The target, 5-carboxymethyl-2-hydroxymuconate isomerase from Burkholderiales: MPHFILHHSANLNELHVGRCLTAVNAALAASGHFEEIDIKSRAFQAEQFLVGVEARGRAFVAGTLSVLTGRSDDTRREMGAIALKALVSAIAPTSELHIQVSVEVVEIQRETYAKAVIAG

The starting binder, a nanobody (VHH): QVQLVESGGGLVQAGGSLRLSCAASGFTSSIAAMAWFRRAPGKEREFVAAINWRGGSTYYADSVKGRFTISRDHAKNTVSLQMNSLRPEDTAVYYCAAGRVWVTQPDYAIFYDYWGQGTRVTVSA

The predicted pose of the binder on its target:
């Protein structure tokens, strides 16, 4: 059900993407808002990127958490905070880069969401 | 390894003013955010105010806007809360908190890594 998509700039050589996804999924599972097995996450590196108009010293890590409709604004705000805290905690501090970290929570329409399970 | 010590609590009449102070010590170079939270008897802890330690931008709970002012002093490693027009419902233990990151929604306790022991404010009718 929830999908987490992480996009990050290519200049984060020390970023442990697997650690980021693990931290976010663990925090979301512990929140009680989701079934653990339903949390699906992935990451993409932006090979070409720009932050503002300067080419050096800037980076981003941008998460998008997709959830079904039916939750309150307060609940979605909390989900974003939980995911952001987990993501920030998984990113090593650095003095060499200004890193912007964000999480956006977006809604997927329940009525048009189709899912199947293929058991092995 | 950041230690926070609040001071300035006490008894005050409704309509009065009080100024709280919080002194930070230890690895204070890691601090990016400071905030005040409060807990009234029998109630959940609630957010009061936060300040971006470096940039100085501020964020307030709706219930205290216009009455409370958060400020910082880099030289003394302190954050202060000026509380004006106090009401009986402001009665609580006030906690200083510090976080290692500044976030755009700073009203969640999860973003604060260090906490003081609290100082009691009582507002009499």
């Amino acid at each position: 059900m929830p999908h987490f998509i992480l996009h990050h700039s290519a200049n984060l050589n020390e970023l442990h993407v697997g650690r980021c996804l693990t931290a976010v999924n663990a925090a979301l599972a512990a929140s009680g808002h989701f079934e653990e097995i339903d949390i699906k996450s992935r990451a993409f590196q932006a090979e070409q990127f720009l932050v503002g108009v300067e080419a050096r010293g800037r980076a981003f890590v941008a998460g998008t958490l997709s959830v079904l409709t039916g939750r309150s604004d307060d609940t979605r705000r909390e989900m974003g905070a939980i995911a952001l805290k987990a993501l920030v905690s998984a990113i090593a501090p650095t003095s060499e880069l200004h890193i912007q970290v964000s999480v956006e929570v977006v809604e997927i329409q329940r009525e048009t969401y189709a899912k199947a399970v293929i058991a092995g | 390894q950041v230690q926070l010590v609040e001071s300035g609590g006490g008894l005050v009449q409704a309509g009065g003013s009080l100024r709280l102070s919080c002194a930070a010590s230890g690895f204070t170079s890691s601090i990016a955010a400071m905030a005040w939270f409060r807990r009234a008897p029998g109630k959940e802890r609630e957010f009061v105010a936060a300040i971006n330690w470096r940039g100085g931008s501020t964020y307030y709970a709706d219930s205290v806007k216009g009455r409370f002012t958060i400020s910082r002093d880099h030289a003394k490693n302190t954050v202060s809360l000026q509380m004006n027009s106090l009401r009986p419902e402001d009665t609580a233990v006030y906690y200083c908190a510090a976080g290692r990151v500044w976030v755009t929604q700073p009203d969640y306790a999860i973003f604060y890594d260090y906490w003081g022991q609290g100082t009691r404010v009582t507002v009499s009718a």

The site is a helical stretch of the target from Arg77 to Ser89, where charged Arg77, Glu78 and Lys85 lie among nonpolar Ala81, Ile82, Leu84 and Val88. The nanobody, numbered sequentially rather than by an antibody scheme, meets it with its CDR3 loop. Binder residues Gln105, Asp107 and Tyr108 gather around Arg77; Arg100, Ile110, Phe111 and Asp113 lie near Lys85; and Val101 rests on Val88. However believable they look, the structures and binding effects described here are computed, not measured.

## Position 113: glutamate

What does D113E, which lengthens an acidic side chain by one carbon, do? Predicted affinity rises, and this variant becomes the baseline, the design on which further mutations are made and judged. Glu113 keeps the salt bridge that Asp113 makes with target Lys85, and the backbone of binder Ile110 gains a hydrogen bond to the same lysine. The extra reach may let Lys85 settle where it can serve both partners.

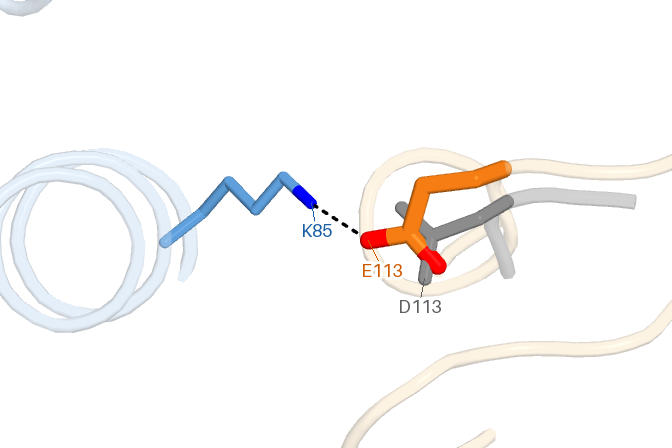
D113E beside target Lys85, with the old side chain gray, the new one orange and the target blue. In every panel, a dashed line is a polar contact in that particular model; a bond that most other predictions lack is treated as absent in the text.

## Position 105: arginine

How does Q105R fare? It scores far below the baseline. Gln105 lies against target Arg77 and hydrogen-bonds to it, whereas the arginine variant cannot be placed reliably on the target. Repulsion between positive charges could contribute, as could the larger side chain.

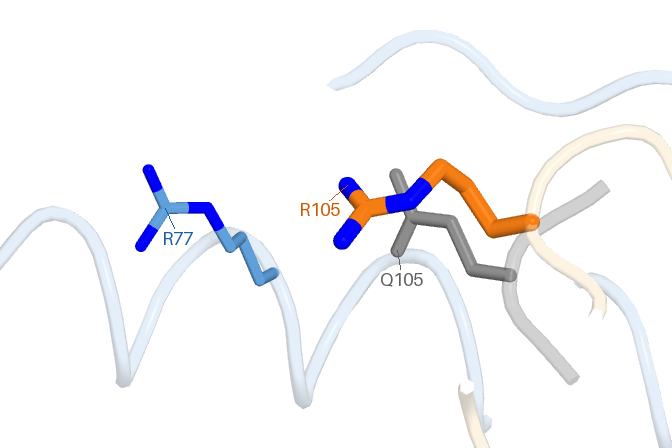
Q105R beside target Arg77.

## Position 110: glutamine

What happens when I110Q makes a nonpolar position polar? Predicted affinity falls sharply. In the baseline, Ile110 presses against target Ala81 and Lys85; with glutamine, no dependable bound arrangement emerges. Alanine's methyl group and lysine's hydrocarbon stem probably offer an amide little in return for the water it must shed.

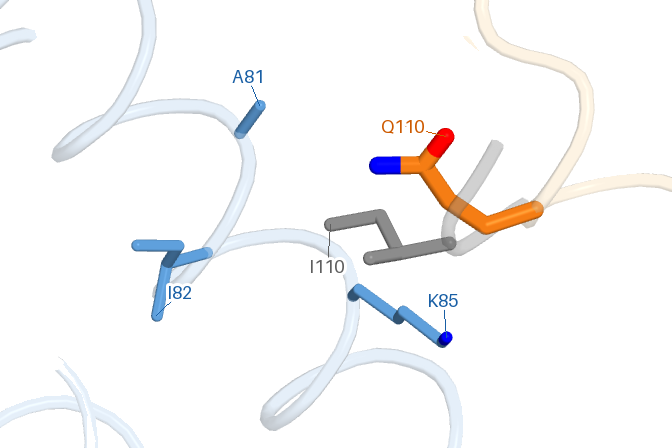
I110Q with target Ala81, Ile82 and Lys85.

## Position 108: tryptophan

Does a larger ring, Y108W, help or hurt? The variant is expected to be a much weaker binder. Tyr108 lies across target Arg77, Glu78 and Ala81 and hydrogen-bonds to Arg77. With tryptophan the binding geometry becomes uncertain, perhaps because the fused rings do not fit that space.

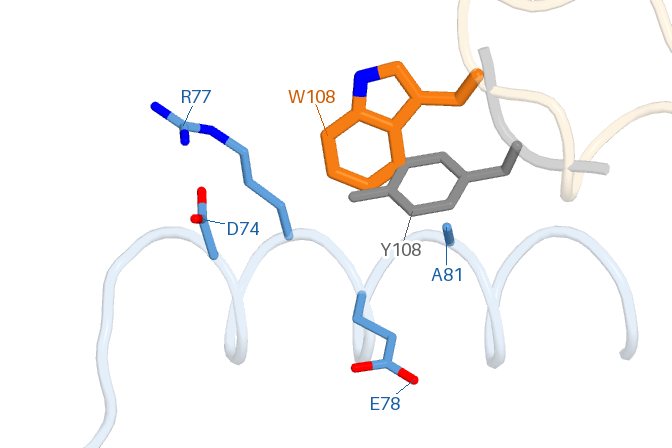
Y108W with target Asp74, Arg77, Glu78 and Ala81.

## Position 105: tyrosine

What about an uncharged aromatic, Q105Y? This variant is predicted to bind far more weakly. The hydrogen bond and packing between Gln105 and target Arg77 give way to a complex too uncertain to interpret. Since tyrosine is neutral, charge alone cannot explain both results at this position; bulk may be the shared problem.

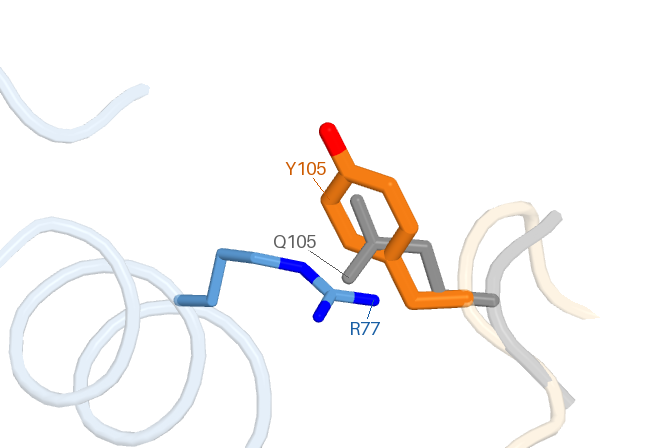
Q105Y beside target Arg77.

## Position 108: phenylalanine

What follows when Y108F removes the ring's hydroxyl? The variant is predicted to bind more tightly, and Phe108 joins Glu113 in the baseline. The ring still covers target Arg77, Glu78 and Ala81, although its hydrogen bond to Arg77 is gone, and binder Gln105 loses both its hydrogen bond and its packing there. Taken with Y108W, this suggests that the fit of a single ring matters most. A hydrogen bond at an interface does not always repay the cost of taking its partners out of water.

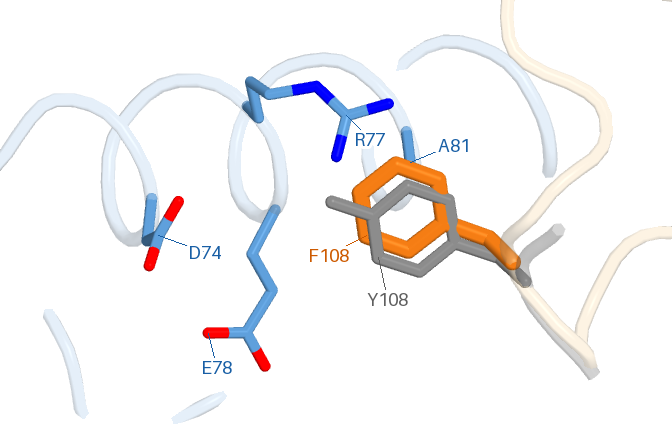
Y108F with target Asp74, Arg77, Glu78 and Ala81.

## Position 101: tryptophan

How does V101W, a large side chain near the start of the loop, compare? It scores above the baseline and is carried forward. Val101 touches only target Val88, while Trp101 spreads over Lys85, Val88 and Ser89. Binder Glu113 loses its salt bridge to Lys85, so the broader cover of the helix seems to outweigh that loss.

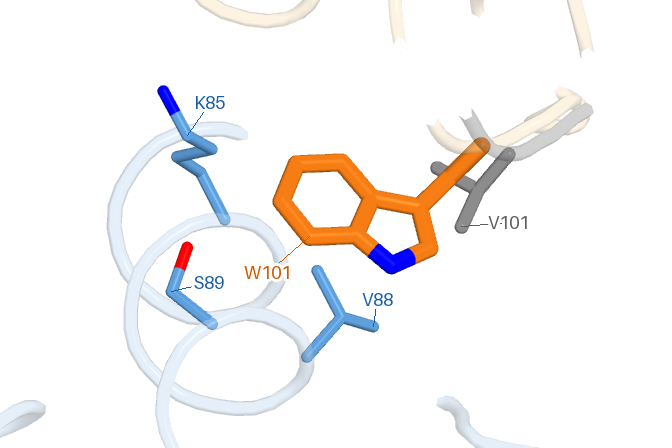
V101W with target Lys85, Val88 and Ser89.

## Position 103: isoleucine

What difference does the one added carbon of V103I make? Predicted affinity falls, so valine stays. In the current baseline Val103 sits against target Leu84, and isoleucine does the same. The contacts do not explain the difference.

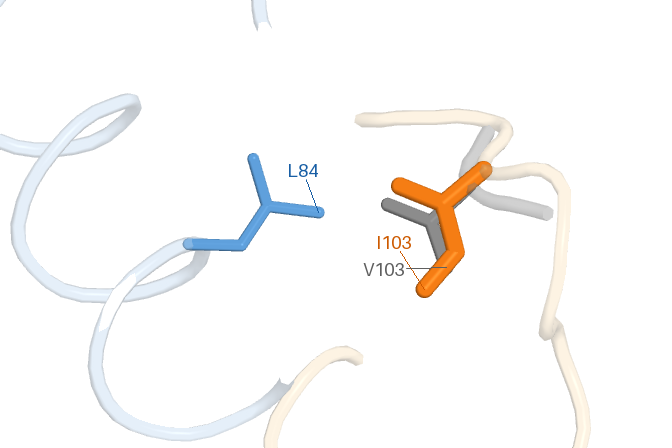
V103I beside target Leu84.

## Position 111: valine

What comes of trading a ring for a small branched side chain in F111V? The result is expected to be a far weaker binder. Phe111 spans target Ala81, Leu84 and Lys85 in the middle of the site, and the valine variant has no well-defined place on the target. Valine probably cannot fill the space the ring leaves.

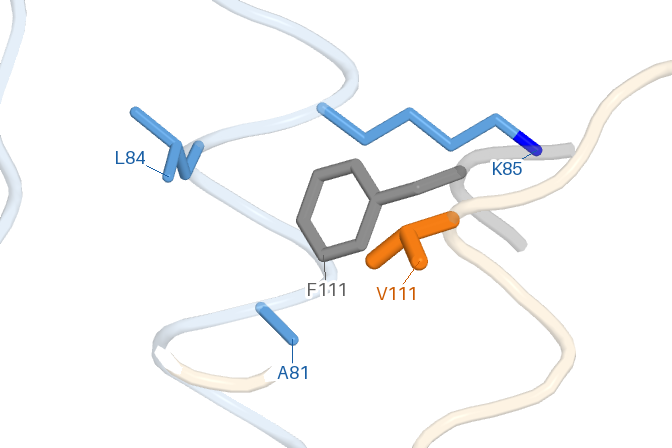
F111V with target Ala81, Leu84 and Lys85.

## Position 105: tyrosine in a new setting

How does Q105Y behave with Phe108 and Trp101 in place? It scores below the baseline, though by less than before. In this baseline Gln105 again leans on target Arg77, without a hydrogen bond, and tyrosine keeps that contact, leaving no evident cause for the drop. The cost of a mutation appears to depend on the rest of the loop.

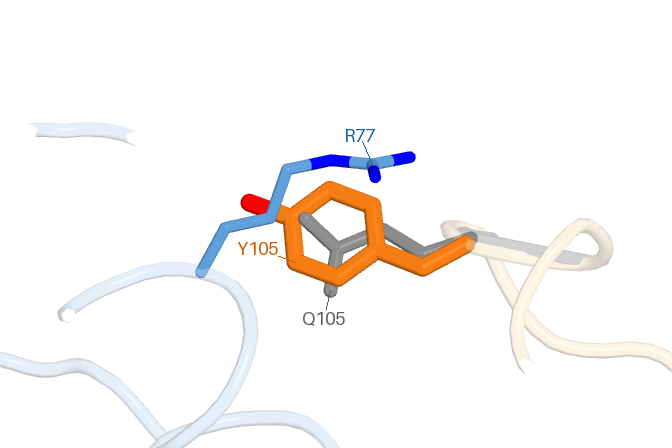
Q105Y next to target Arg77.

## Position 111: isoleucine

Where does F111I, with a side chain somewhat larger than valine, land? Predicted affinity falls steeply. The fit of Phe111 against target Ala81, Leu84 and Lys85 is replaced by no trustworthy arrangement. Being hydrophobic is apparently not enough here, and the ring's breadth and flatness may be what count.

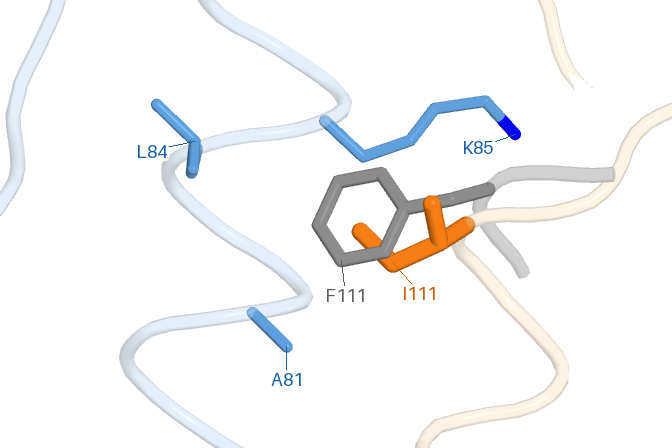
F111I with target Ala81, Leu84 and Lys85.

## Position 111: glutamate

And what of a negative charge, F111E? The variant is predicted to bind much more weakly, and Phe111 stays. Glutamate could in principle pair with target Lys85, but no convincing complex appears. Like valine and isoleucine it lacks the ring, and it would probably also put a charge against nonpolar Ala81 and Leu84.

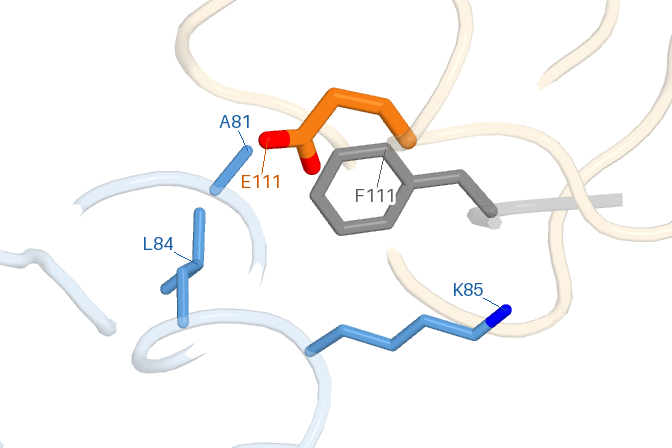
F111E with target Ala81, Leu84 and Lys85.

## Position 110: arginine

What does the long, positive side chain of I110R bring? This variant is expected to be a weaker binder. Ile110 now touches target Ala81, Ile82 and Lys85, with its backbone hydrogen-bonded to Lys85. Arginine keeps all of this and adds a salt bridge to target Glu78, so the contacts alone do not account for the result. Perhaps the bridge fails to repay the cost of confining a flexible, charged group.

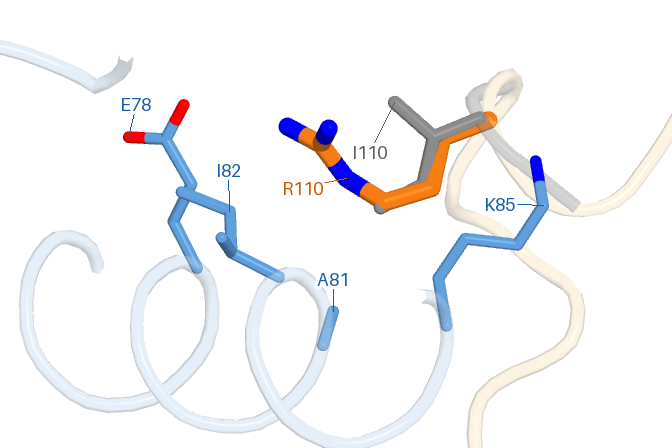
I110R with target Glu78, Ala81, Ile82 and Lys85.

## Position 107: tryptophan

What if D107W exchanges an acid for a large aromatic? It scores far below the baseline. Asp107 forms a salt bridge with target Arg77, while tryptophan finds no lasting contact with the target. Binder Val103 also comes away from Leu84, and binder Ile110 from Ala81, which suggests that the aspartate helps hold the wider loop in position.

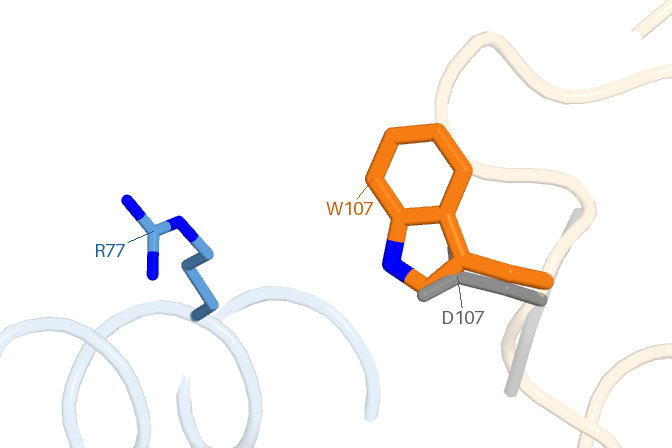
D107W beside target Arg77.

## Position 110: aspartate

Which way does a short acid, I110D, move the prediction? Predicted affinity falls a long way. The backbone hydrogen bond to target Lys85 survives, but isoleucine's packing against Ala81, Ile82 and Lys85 disappears, and binder Trp101 loses touch with Lys85. Aspartate seems too polar to lie on this patch, even with a lysine nearby.

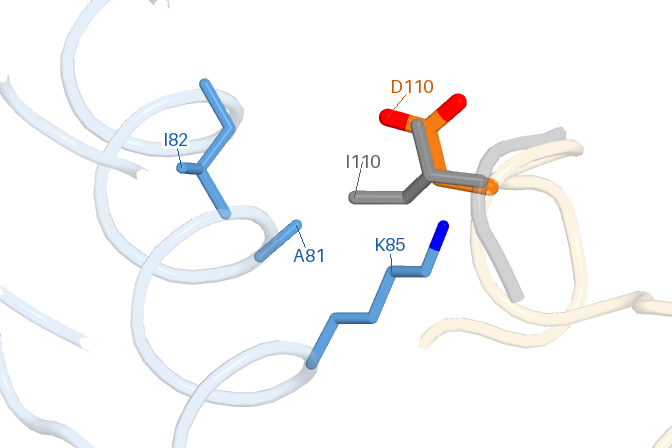
I110D with target Ala81, Ile82 and Lys85.

## Position 110: tryptophan

How does a bulky, mostly nonpolar replacement, I110W, perform? It is predicted to bind far more weakly, so Ile110 remains. Tryptophan retains the contacts with target Ala81, Ile82 and Lys85, including the backbone hydrogen bond. However, binder Trp101 parts from Lys85 and binder Val103 from Leu84, as though the added bulk pushes its neighbors off the helix.

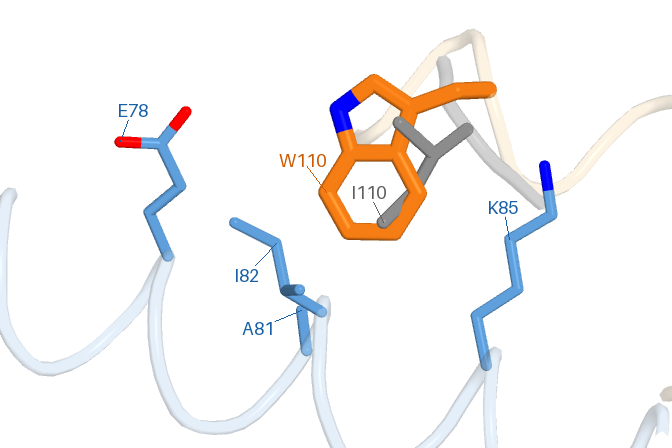
I110W with target Glu78, Ala81, Ile82 and Lys85.

## What this target wants

The best design carries V101W, Y108F and D113E and is predicted to bind far more tightly than the start, with a confidently modelled interface.

Its sequence: QVQLVESGGGLVQAGGSLRLSCAASGFTSSIAAMAWFRRAPGKEREFVAAINWRGGSTYYADSVKGRFTISRDHAKNTVSLQMNSLRPEDTAVYYCAAGRWWVTQPDFAIFYEYWGQGTRVTVSA

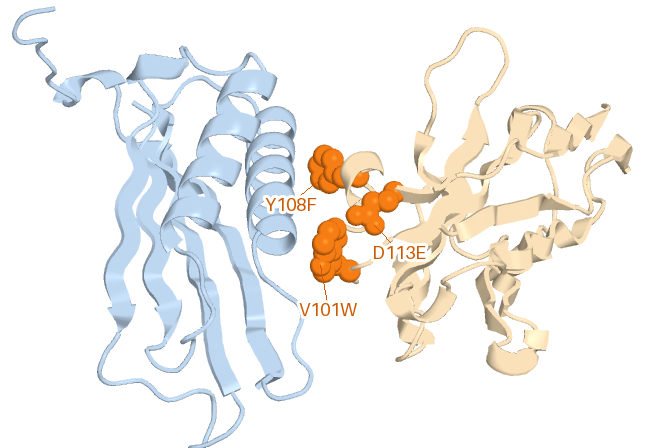
The whole final complex, with the target pale blue, the binder pale orange and the side chains changed by V101W, Y108F and D113E as orange spheres.

The predictions favor a CDR3 that lays well-fitted nonpolar side chains along the target helix. Phe111 covers Ala81, Leu84 and Lys85, with Ile110 beside it on Ala81, Ile82 and Lys85. At one end, binder position 108 prefers a plain phenyl ring and Asp107 pairs with target Arg77, where Gln105 does better than either larger replacement. At the other, Trp101 spreads from Lys85 to Ser89 and Val103 meets Leu84. Glutamate is favored over aspartate at 113 when introduced, although its salt bridge is absent from the final interface.

The predictions argue against removing the ring at 111, placing polar, charged or bulky residues at 110, swapping the acid at 107 for tryptophan, or enlarging 103, 105 or 108. Apart from the pairing of Asp107 with Arg77, they tend to favor close nonpolar fit over side-chain hydrogen bonds and added salt bridges.